Side-chain substitutions in a minibinder against TusC

The target was TusC from Pseudomonadota, a protein of the sulfur relay that modifies tRNA. Its site comprised a C-terminal strand and a neighbouring helix, with a hydrophobic surface between them and polar residues at the helix's start.

Target sequence: MKRVAFVFTHGPHGCSGGREGLDALLATSALSEDIGVFFIGDGVLQLLPGQQPAKVLARDYIATFGVLPLYDVEQCYLCEASLQERGLAQETPWVLDATVLAPQALRQRLAGYDVVMTF

Starting 64-residue binder: LIIIFRGRRFELRPGETVTLEVGGARVTVEQLDNRIIVDINYPDDDDDDDDYLLLFLLYLLFSR

Modelled complex:
Amino acid sequence: MKRVAFVFTHGPHGCSGGREGLDALLATSALSEDIGVFFIGDGVLQLLPGQQPAKVLARDYIATFGVLPLYDVEQCYLCEASLQERGLAQETPWVLDATVLAPQALRQRLAGYDVVMTF
Amino acid sequence: LIIIFRGRRFELRPGETVTLEVGGARVTVEQLDNRIIVDINYPDDDDDDDDYLLLFLLYLLFSR
């Protein structure tokens, strides 16, 4: 069974990568239990609260990252250096309960995956 | 790695890459020794994101 990492590197504004990546991640979770999710660089912004909440709550076509625990996706990580570079506190009310790791620890976790998909 | 896309066959050896236009995204696939790196880039042009990207990514994950 392949180990798959989903890495989000872009913010939610001006790019649909976060939404498309979340869709792929959720579809993959139906077929695999070995998934890691990484938020690096501007990707940490994807977890900020208030991202299109009305359309997400209507469940028209888009979920938030907050649904990941319902799909048993629990290996979720935020880059500490990326938060520091953007002036974001680790205690920010993220939409997802993610583990904050330093860049070296993130690289060690990523090394364990067979496929790395970057959005 | 062998990728079949739009009737074309791409064979990647370790260290080789291919870049494909899939729906509204530019997808770069790199074959490493025992690992595949996929970089999905959405250009800032108002394109039609469709189900083809999702299906292509699932194909990459599960067709081997």
């Amino acid at each position: 069974m392949k180990r798959v990492a989903f890495v989000f590197t872009h913010g939610p504004h001006g790019c649909s990568g976060g939404r498309e990546g979340l869709d792929a991640l959720l579809a993959t979770s139906a077929l695999s239990e070995d998934i890691g999710v990484f938020f690096i660089g501007d990707g940490v912004l994807q977890l900020l609260p208030g991202q299109q909440p009305a359309k997400v709550l209507a469940r028209d076509y888009i979920a938030t990252f907050g649904v990941l625990p319902l799909y048993d996706v629990e290996q979720c990580y935020l880059c500490e250096a990326s938060l520091q570079e953007r002036g974001l506190a680790q205690e920010t009310p993220w939409v997802l309960d993610a583990t904050v790791l330093a860049p070296q620890a993130l690289r060690q976790r990523l090394a364990g995956y067979d496929v790395v998909m970057t959005f | 790695l062998i990728i079949i896309f739009r009737g074309r066959r791409f064979e990647l050896r370790p260290g080789e890459t291919v870049t494909l236009e899939v729906g509204g995204a530019r997808v770069t696939v790199e074959q490493l020794d025992n690992r595949i790196i996929v970089d999905i880039n959405y250009p800032d042009d108002d394109d039609d994101d469709d189900d083809y990207l999702l299906l292509f990514l699932l194909y990459l994950l599960f067709s081997r």

Nothing was measured at the bench, and every structure and outcome here is a computed prediction. Target residues appear in three-letter form (Met117), while binder residues are spelled out (valine 38). Each candidate was made from, and compared with, the best design so far, called the parent.

At the start, binder positions 36, 38 and 40 paired with the target strand through backbone hydrogen bonds, and a binder helix laid positions 54, 57, 58, 61 and 62 against the hydrophobic surface.

The first candidate changed isoleucine 36 to methionine, valine 38 to leucine, isoleucine 40 to methionine and leucine 61 to phenylalanine. The strand residues had paired with Asp114, Val116 and Thr118, while leucine 61 touched Val4, Thr28, Val115 and Met117. The substitutions left a weaker predicted binder. It could not be placed reliably, so no contacts explained the loss.

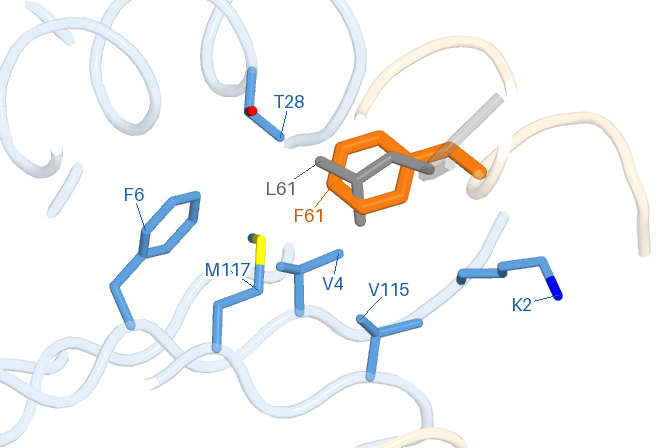
Leucine 61 to phenylalanine near Val4, Thr28 and Met117, with the old side chain gray, the new one orange and target residues blue. Each close-up shows one of several predicted models, with close polar atoms joined by dashes; the description keeps to bonds found in a majority of the models.

Next came asparagine 34 to leucine, in a loop grazing Asp114, and valine 38 to methionine, against Met117. Computed binding was much weaker. No dependable complex emerged, and neither substitution could be blamed alone.

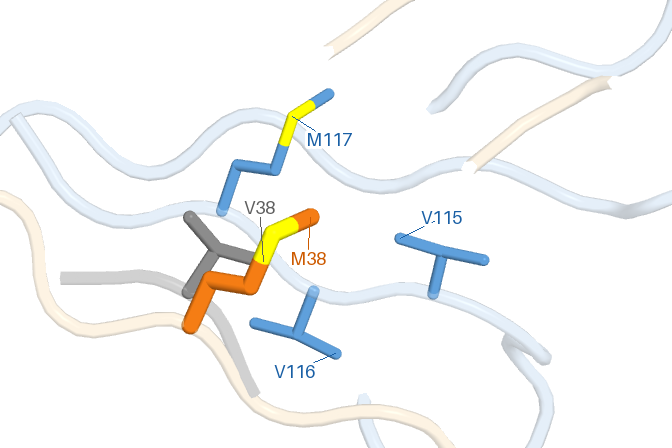
Valine 38 to methionine beside Val115, Val116 and Met117.

Valine 38 to alanine and aspartate 39 to proline altered the strand where it rested on Met117 and brushed Thr118. This candidate was predicted to perform far worse than the parent. Its placement was uncertain, but proline lacks a backbone amide hydrogen and may have disrupted the binder's sheet.

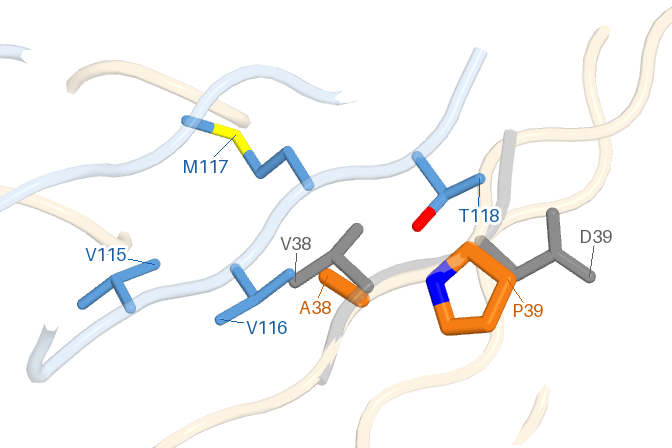
Valine 38 to alanine and aspartate 39 to proline near Met117 and Thr118.

Tyrosine 42 to glutamate replaced a loop residue touching Cys15, Gly17 and Glu20. With it came leucine 57 to proline, leucine 58 to proline and phenylalanine 62 to leucine, where the binder helix met Met117, Phe119, Ala27, Thr28 and Leu31. Afterwards, predicted affinity was far lower. No convincing bound arrangement remained, plausibly because consecutive prolines broke the helix.

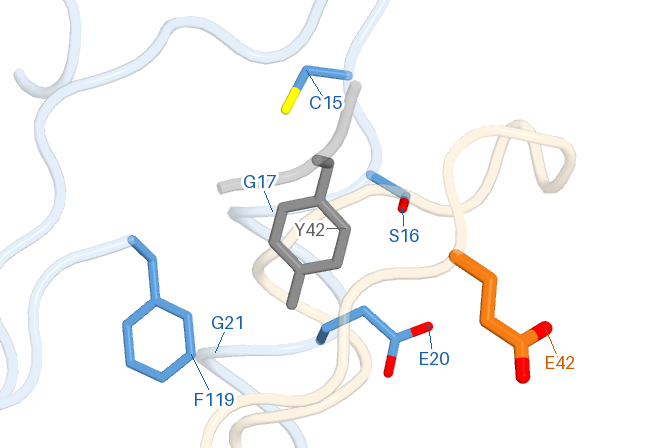
Tyrosine 42 to glutamate, overlaid on the parent's pose, near Cys15, Gly17 and Glu20.

Isoleucine 40 to tryptophan and leucine 58 to isoleucine changed side chains resting on Phe119 and Ala27, respectively. The pair was predicted to be detrimental. Tryptophan kept the strand contacts, but position 58 only grazed Leu31 and leucine 54 lost Ala24, suggesting that the binder helix had shifted.

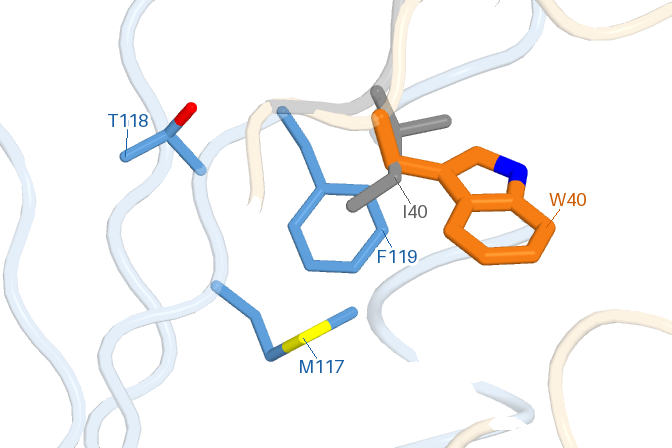
Isoleucine 40 to tryptophan beside Met117, Thr118 and Phe119.

Arginine 35 to asparagine, at a loop position that touched Asp114 and hydrogen-bonded to the Tyr113 backbone, accompanied leucine 61 to phenylalanine on the hydrophobic surface. Modelled binding was worse. Asparagine preserved the loop contacts, whereas phenylalanine lost Val115, Met117 and a backbone bond to Lys2. The ring probably fitted poorly.

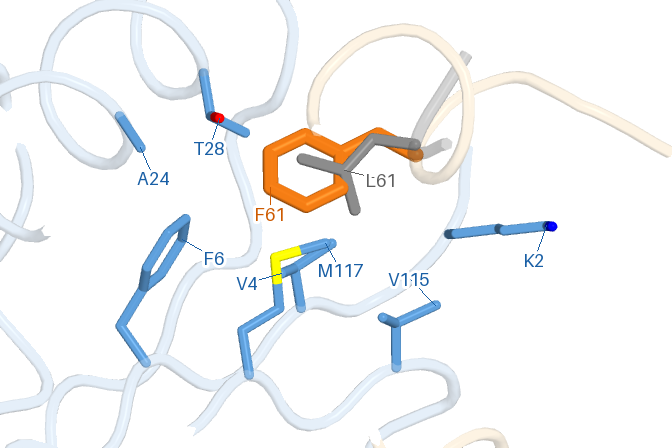
Leucine 61 to phenylalanine among Val4, Thr28, Val115 and Met117.

Another candidate combined isoleucine 40 to proline, aspartate 44 to leucine, leucine 54 to proline and leucine 60 to phenylalanine. These positions had, respectively, bonded to Thr118, brushed Gly14, touched Ala24 and bonded to Lys2. The result was a far weaker predicted binder. It had no reliable placement, perhaps because prolines disturbed both strand and helix.

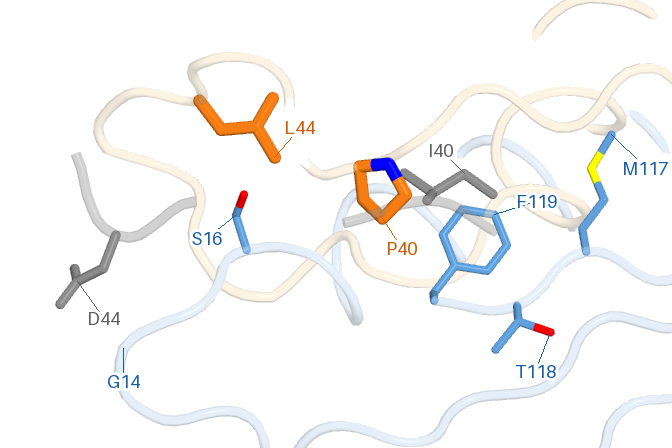
Isoleucine 40 to proline and aspartate 44 to leucine, overlaid on the parent's pose, near Gly14, Thr118 and Phe119.

Leucine 54 to arginine and phenylalanine 62 to methionine changed the helix's contacts with Ala24, Thr28 and Leu31. Computed binding was about the same. Arginine lay along Asp23, Ala24 and Ala27 while methionine made no lasting contact, so a gain may have offset a loss.

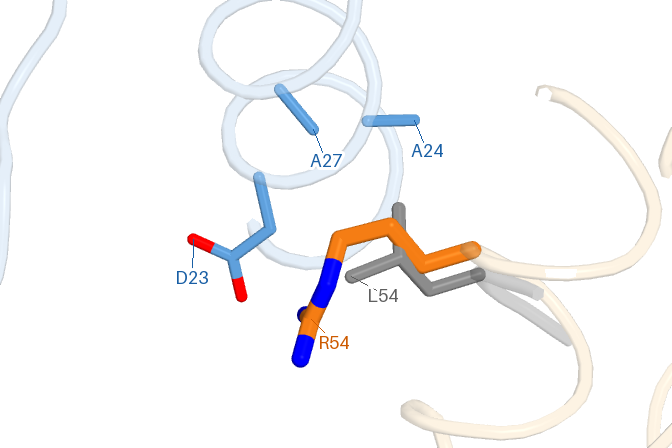
Leucine 54 to arginine beside Asp23, Ala24 and Ala27.

Valine 38 to leucine, over Met117, was paired with aspartate 44 to tyrosine, in the loop skimming Gly14. The candidate performed on par with the parent in the prediction. Leucine reproduced valine's contacts and tyrosine found no steady partner, apparently adding little.

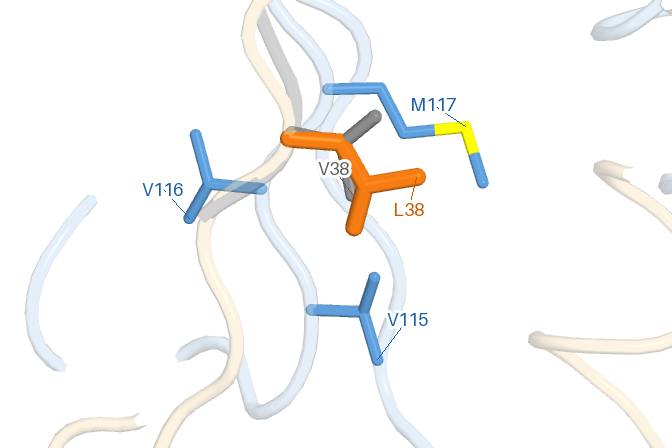
Valine 38 to leucine beside Val115, Val116 and Met117.

Arginine 35 to glutamine and leucine 61 to isoleucine revisited the loop at Tyr113 and Asp114 and the surface around Val4. Predicted affinity rose, and this candidate replaced the starting design as parent. Glutamine added a hydrogen bond to the Leu110 backbone and touched Ala111, while isoleucine kept all of leucine's partners except Val115. An amide may suit the exposed backbone at that target helix's end, although either substitution could have helped.

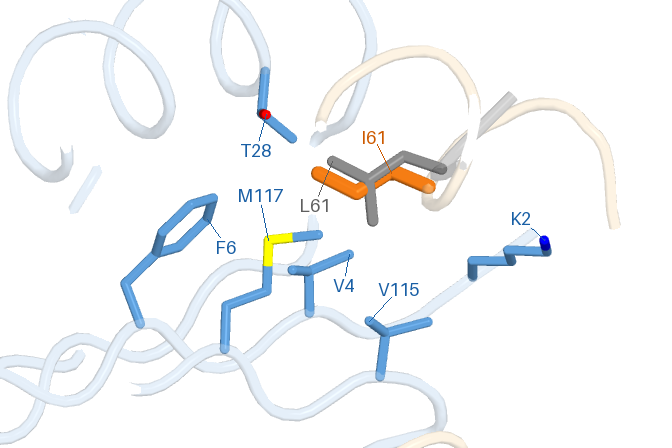
Leucine 61 to isoleucine among Val4, Thr28 and Met117.

Valine 38 to isoleucine, on Met117, came with aspartate 48 to glutamate and leucine 53 to arginine, both by Glu20, and arginine 64 to asparagine, which had grazed Lys2. The set was predicted to be beneficial, and all four were carried forward. Arginine 53 formed a salt bridge with Glu20, asparagine 64 made a backbone hydrogen bond to Lys2, isoleucine 38 kept valine's contacts, and glutamate 48 had no steady partner. Better charge matching was a plausible reason.

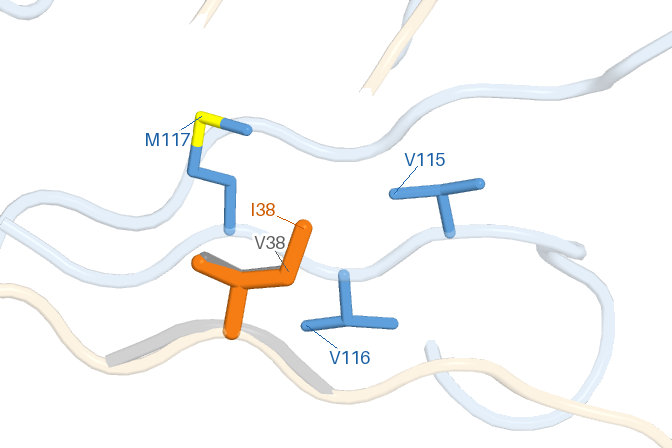
Valine 38 to isoleucine beside Val115, Val116 and Met117.

Leucine 57 to isoleucine and isoleucine 61 to threonine altered two helix residues that shared Met117 and touched Phe119 and Phe6, respectively. Modelled binding was far worse. No trustworthy complex resulted, though burying a hydroxyl and reshaping the adjacent packing could both have been costly.

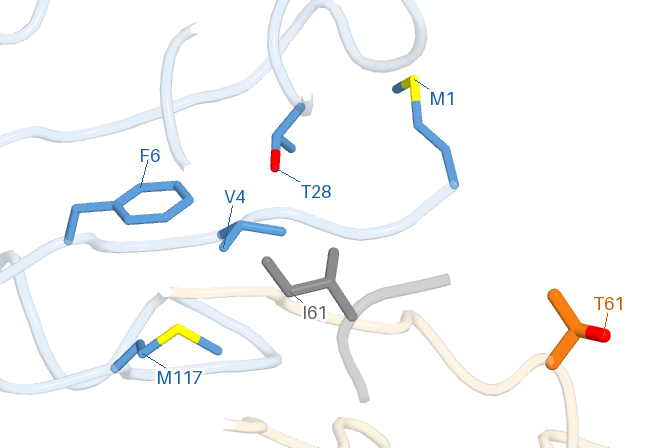
Isoleucine 61 to threonine, overlaid on the parent's pose, near Val4, Phe6 and Met117.

Glutamine 35 to serine, isoleucine 36 to threonine, isoleucine 38 to tyrosine and aspartate 39 to glutamate rewrote the segment running from Leu110 to Thr118. They left a roughly equal predicted binder. Serine lost glutamine's hydrogen bonds, but strand pairing survived and tyrosine touched Val115 and Met117. Pairing through the backbone probably made this segment tolerant.

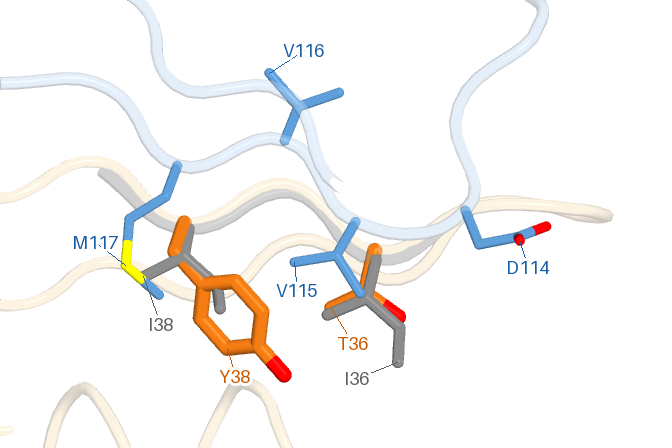
Isoleucine 38 to tyrosine and isoleucine 36 to threonine along Asp114, Val115, Val116 and Met117.

Aspartate 46 to histidine and aspartate 49 to proline changed two residues of the binder's acidic loop, neither in steady contact with the target. Computed binding was tighter, and this became the parent. Histidine stayed free and proline only brushed Ser16, Arg19 and Glu20, but aspartate 47 gained a hydrogen bond to Ser16 and aspartate 50 a backbone bond to Glu20. A stiffer, less negative loop may have settled more easily there.

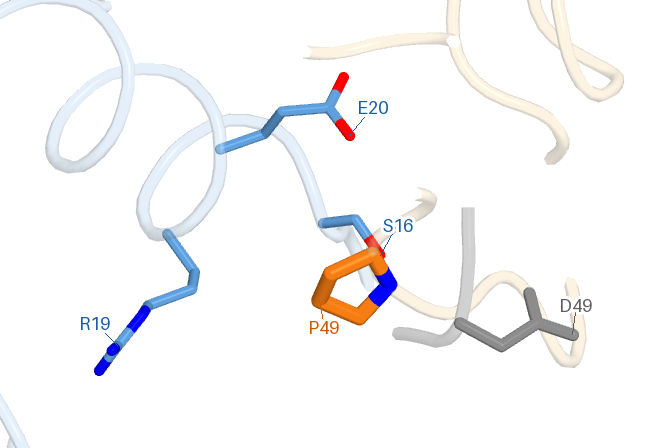
Aspartate 49 to proline, with the old binder overlaid on the new pose, near Ser16, Arg19 and Glu20.

Isoleucine 38 to tryptophan, on Met117, was combined with tyrosine 42 to threonine, aspartate 50 to histidine and arginine 53 to lysine, all at positions bonded to Glu20. The candidate was predicted to perform far worse than the parent. Tryptophan kept the strand pairing and lysine the salt bridge, but threonine scarcely reached the target and histidine lost the backbone bond. Removing tyrosine's broad contact probably contributed.

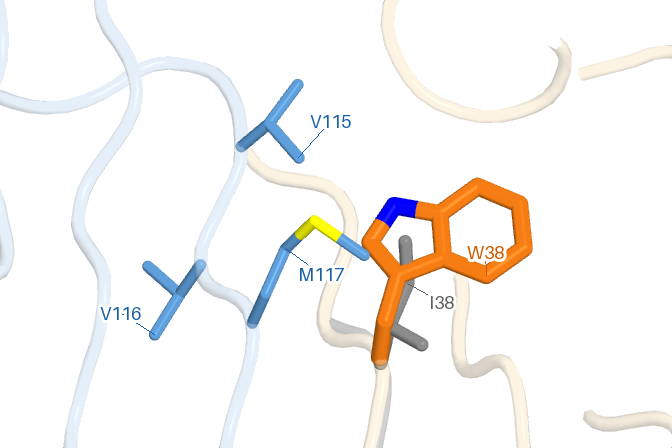
Isoleucine 38 to tryptophan beside Val115, Val116 and Met117.

Glutamine 35 to arginine and isoleucine 38 to valine restored two starting residues at positions touching Ala111 and Met117. Predicted affinity fell. Both positions kept their hydrogen bonds, but arginine traded Ala111 for Asp114, isoleucine 40 lost Met117 and isoleucine 61 lost its bond to Lys2. At least one of the replaced residues therefore seemed to help seat the binder.

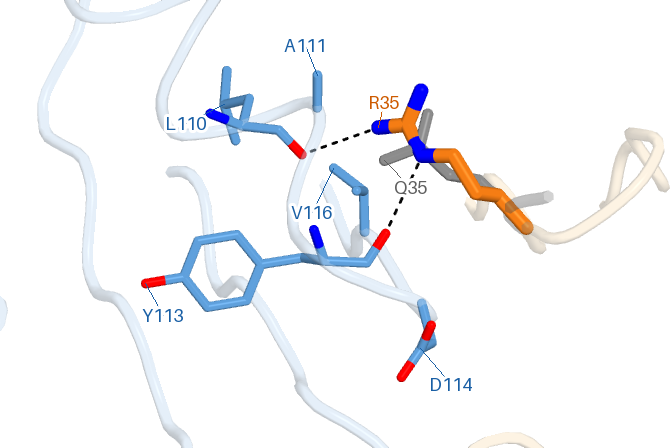
Glutamine 35 to arginine near Leu110, Ala111, Tyr113 and Asp114.

Isoleucine 37 to leucine and aspartate 39 to leucine changed strand residues that touched Val116 and grazed Thr118. The pair was predicted to be neutral. Leucine 37 retained Val116 and leucine 39 rested on Thr118, a gain perhaps offset by aspartate 50 losing its bond to Glu20.

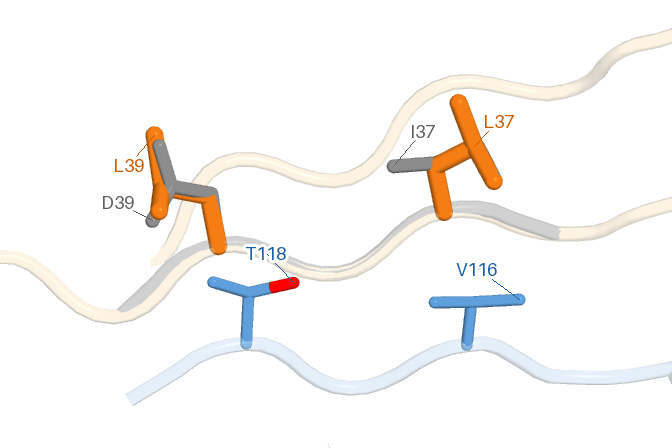
Isoleucine 37 to leucine and aspartate 39 to leucine beside Val116 and Thr118.

Aspartate 47 to leucine replaced a hydrogen-bond partner of Ser16, and isoleucine 61 to tyrosine a side chain among Val4, Phe6 and Met117. Modelled binding was much worse. Leucine kept only the backbone bond to Ser16, and tyrosine left Phe6 and Met117 to lie against Lys2, Val4 and Thr28. Again a ring seemed ill-suited here, though it was never tested alone.

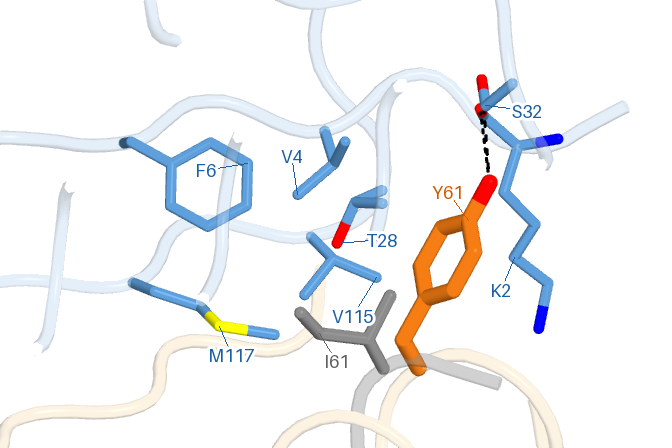
Isoleucine 61 to tyrosine among Lys2, Val4, Phe6, Thr28 and Met117.

Aspartate 39 to leucine, beside Thr118, returned with isoleucine 40 to tyrosine, over Met117 and Phe119. They left a weaker predicted binder. The new tyrosine gave up Met117 and bonded to Glu20, while tyrosine 42 lost its own Glu20 bond and its Phe119 contact. The two rings probably competed for one site.

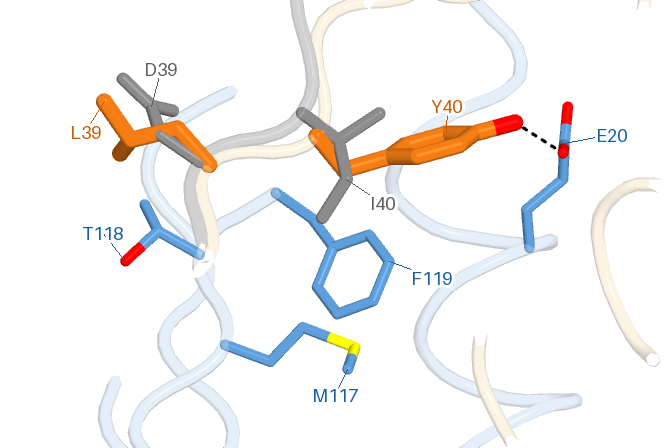
Isoleucine 40 to tyrosine and aspartate 39 to leucine near Glu20, Met117, Thr118 and Phe119.

The best design was thus the parent carrying glutamine 35, isoleucine 38, histidine 46, glutamate 48, proline 49, arginine 53, isoleucine 61 and asparagine 64. It was predicted to bind far better than the start, with a confidently modelled interface.

Final sequence: LIIIFRGRRFELRPGETVTLEVGGARVTVEQLDNQIIIDINYPDDHDEPDDYRLLFLLYLIFSN

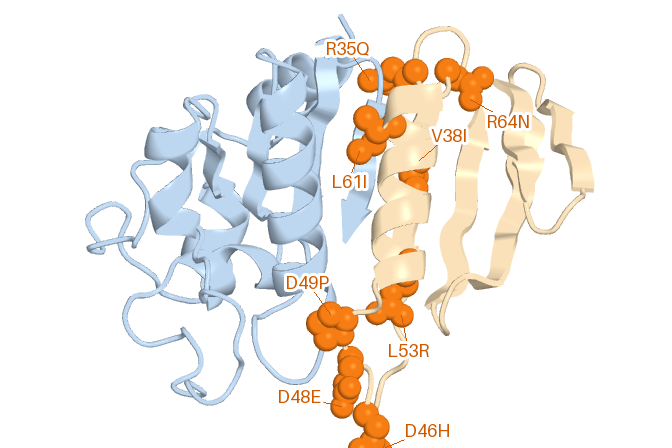
The final complex, with the target pale blue, the binder pale orange and side chains that differ from the start as orange spheres.

Against this target, the predictions favored a binder strand pairing with Asp114, Val116 and Thr118, with isoleucines at 38 and 40 covering Met117 and Phe119. Beside it they favored an unbroken hydrophobic helix, with leucines at 54, 57 and 58, phenylalanine at 62 and a branched aliphatic residue at 61. At the edges, they favored glutamine at 35, tyrosine at 42, a positive charge at 53 facing Glu20 and a less acidic loop near Ser16. Because substitutions always came in groups, these individual preferences remained inferences. The predictions disfavored candidates with proline in the pairing strand or helix, an aromatic ring at 40 or 61, or a small polar residue at 42 or 61.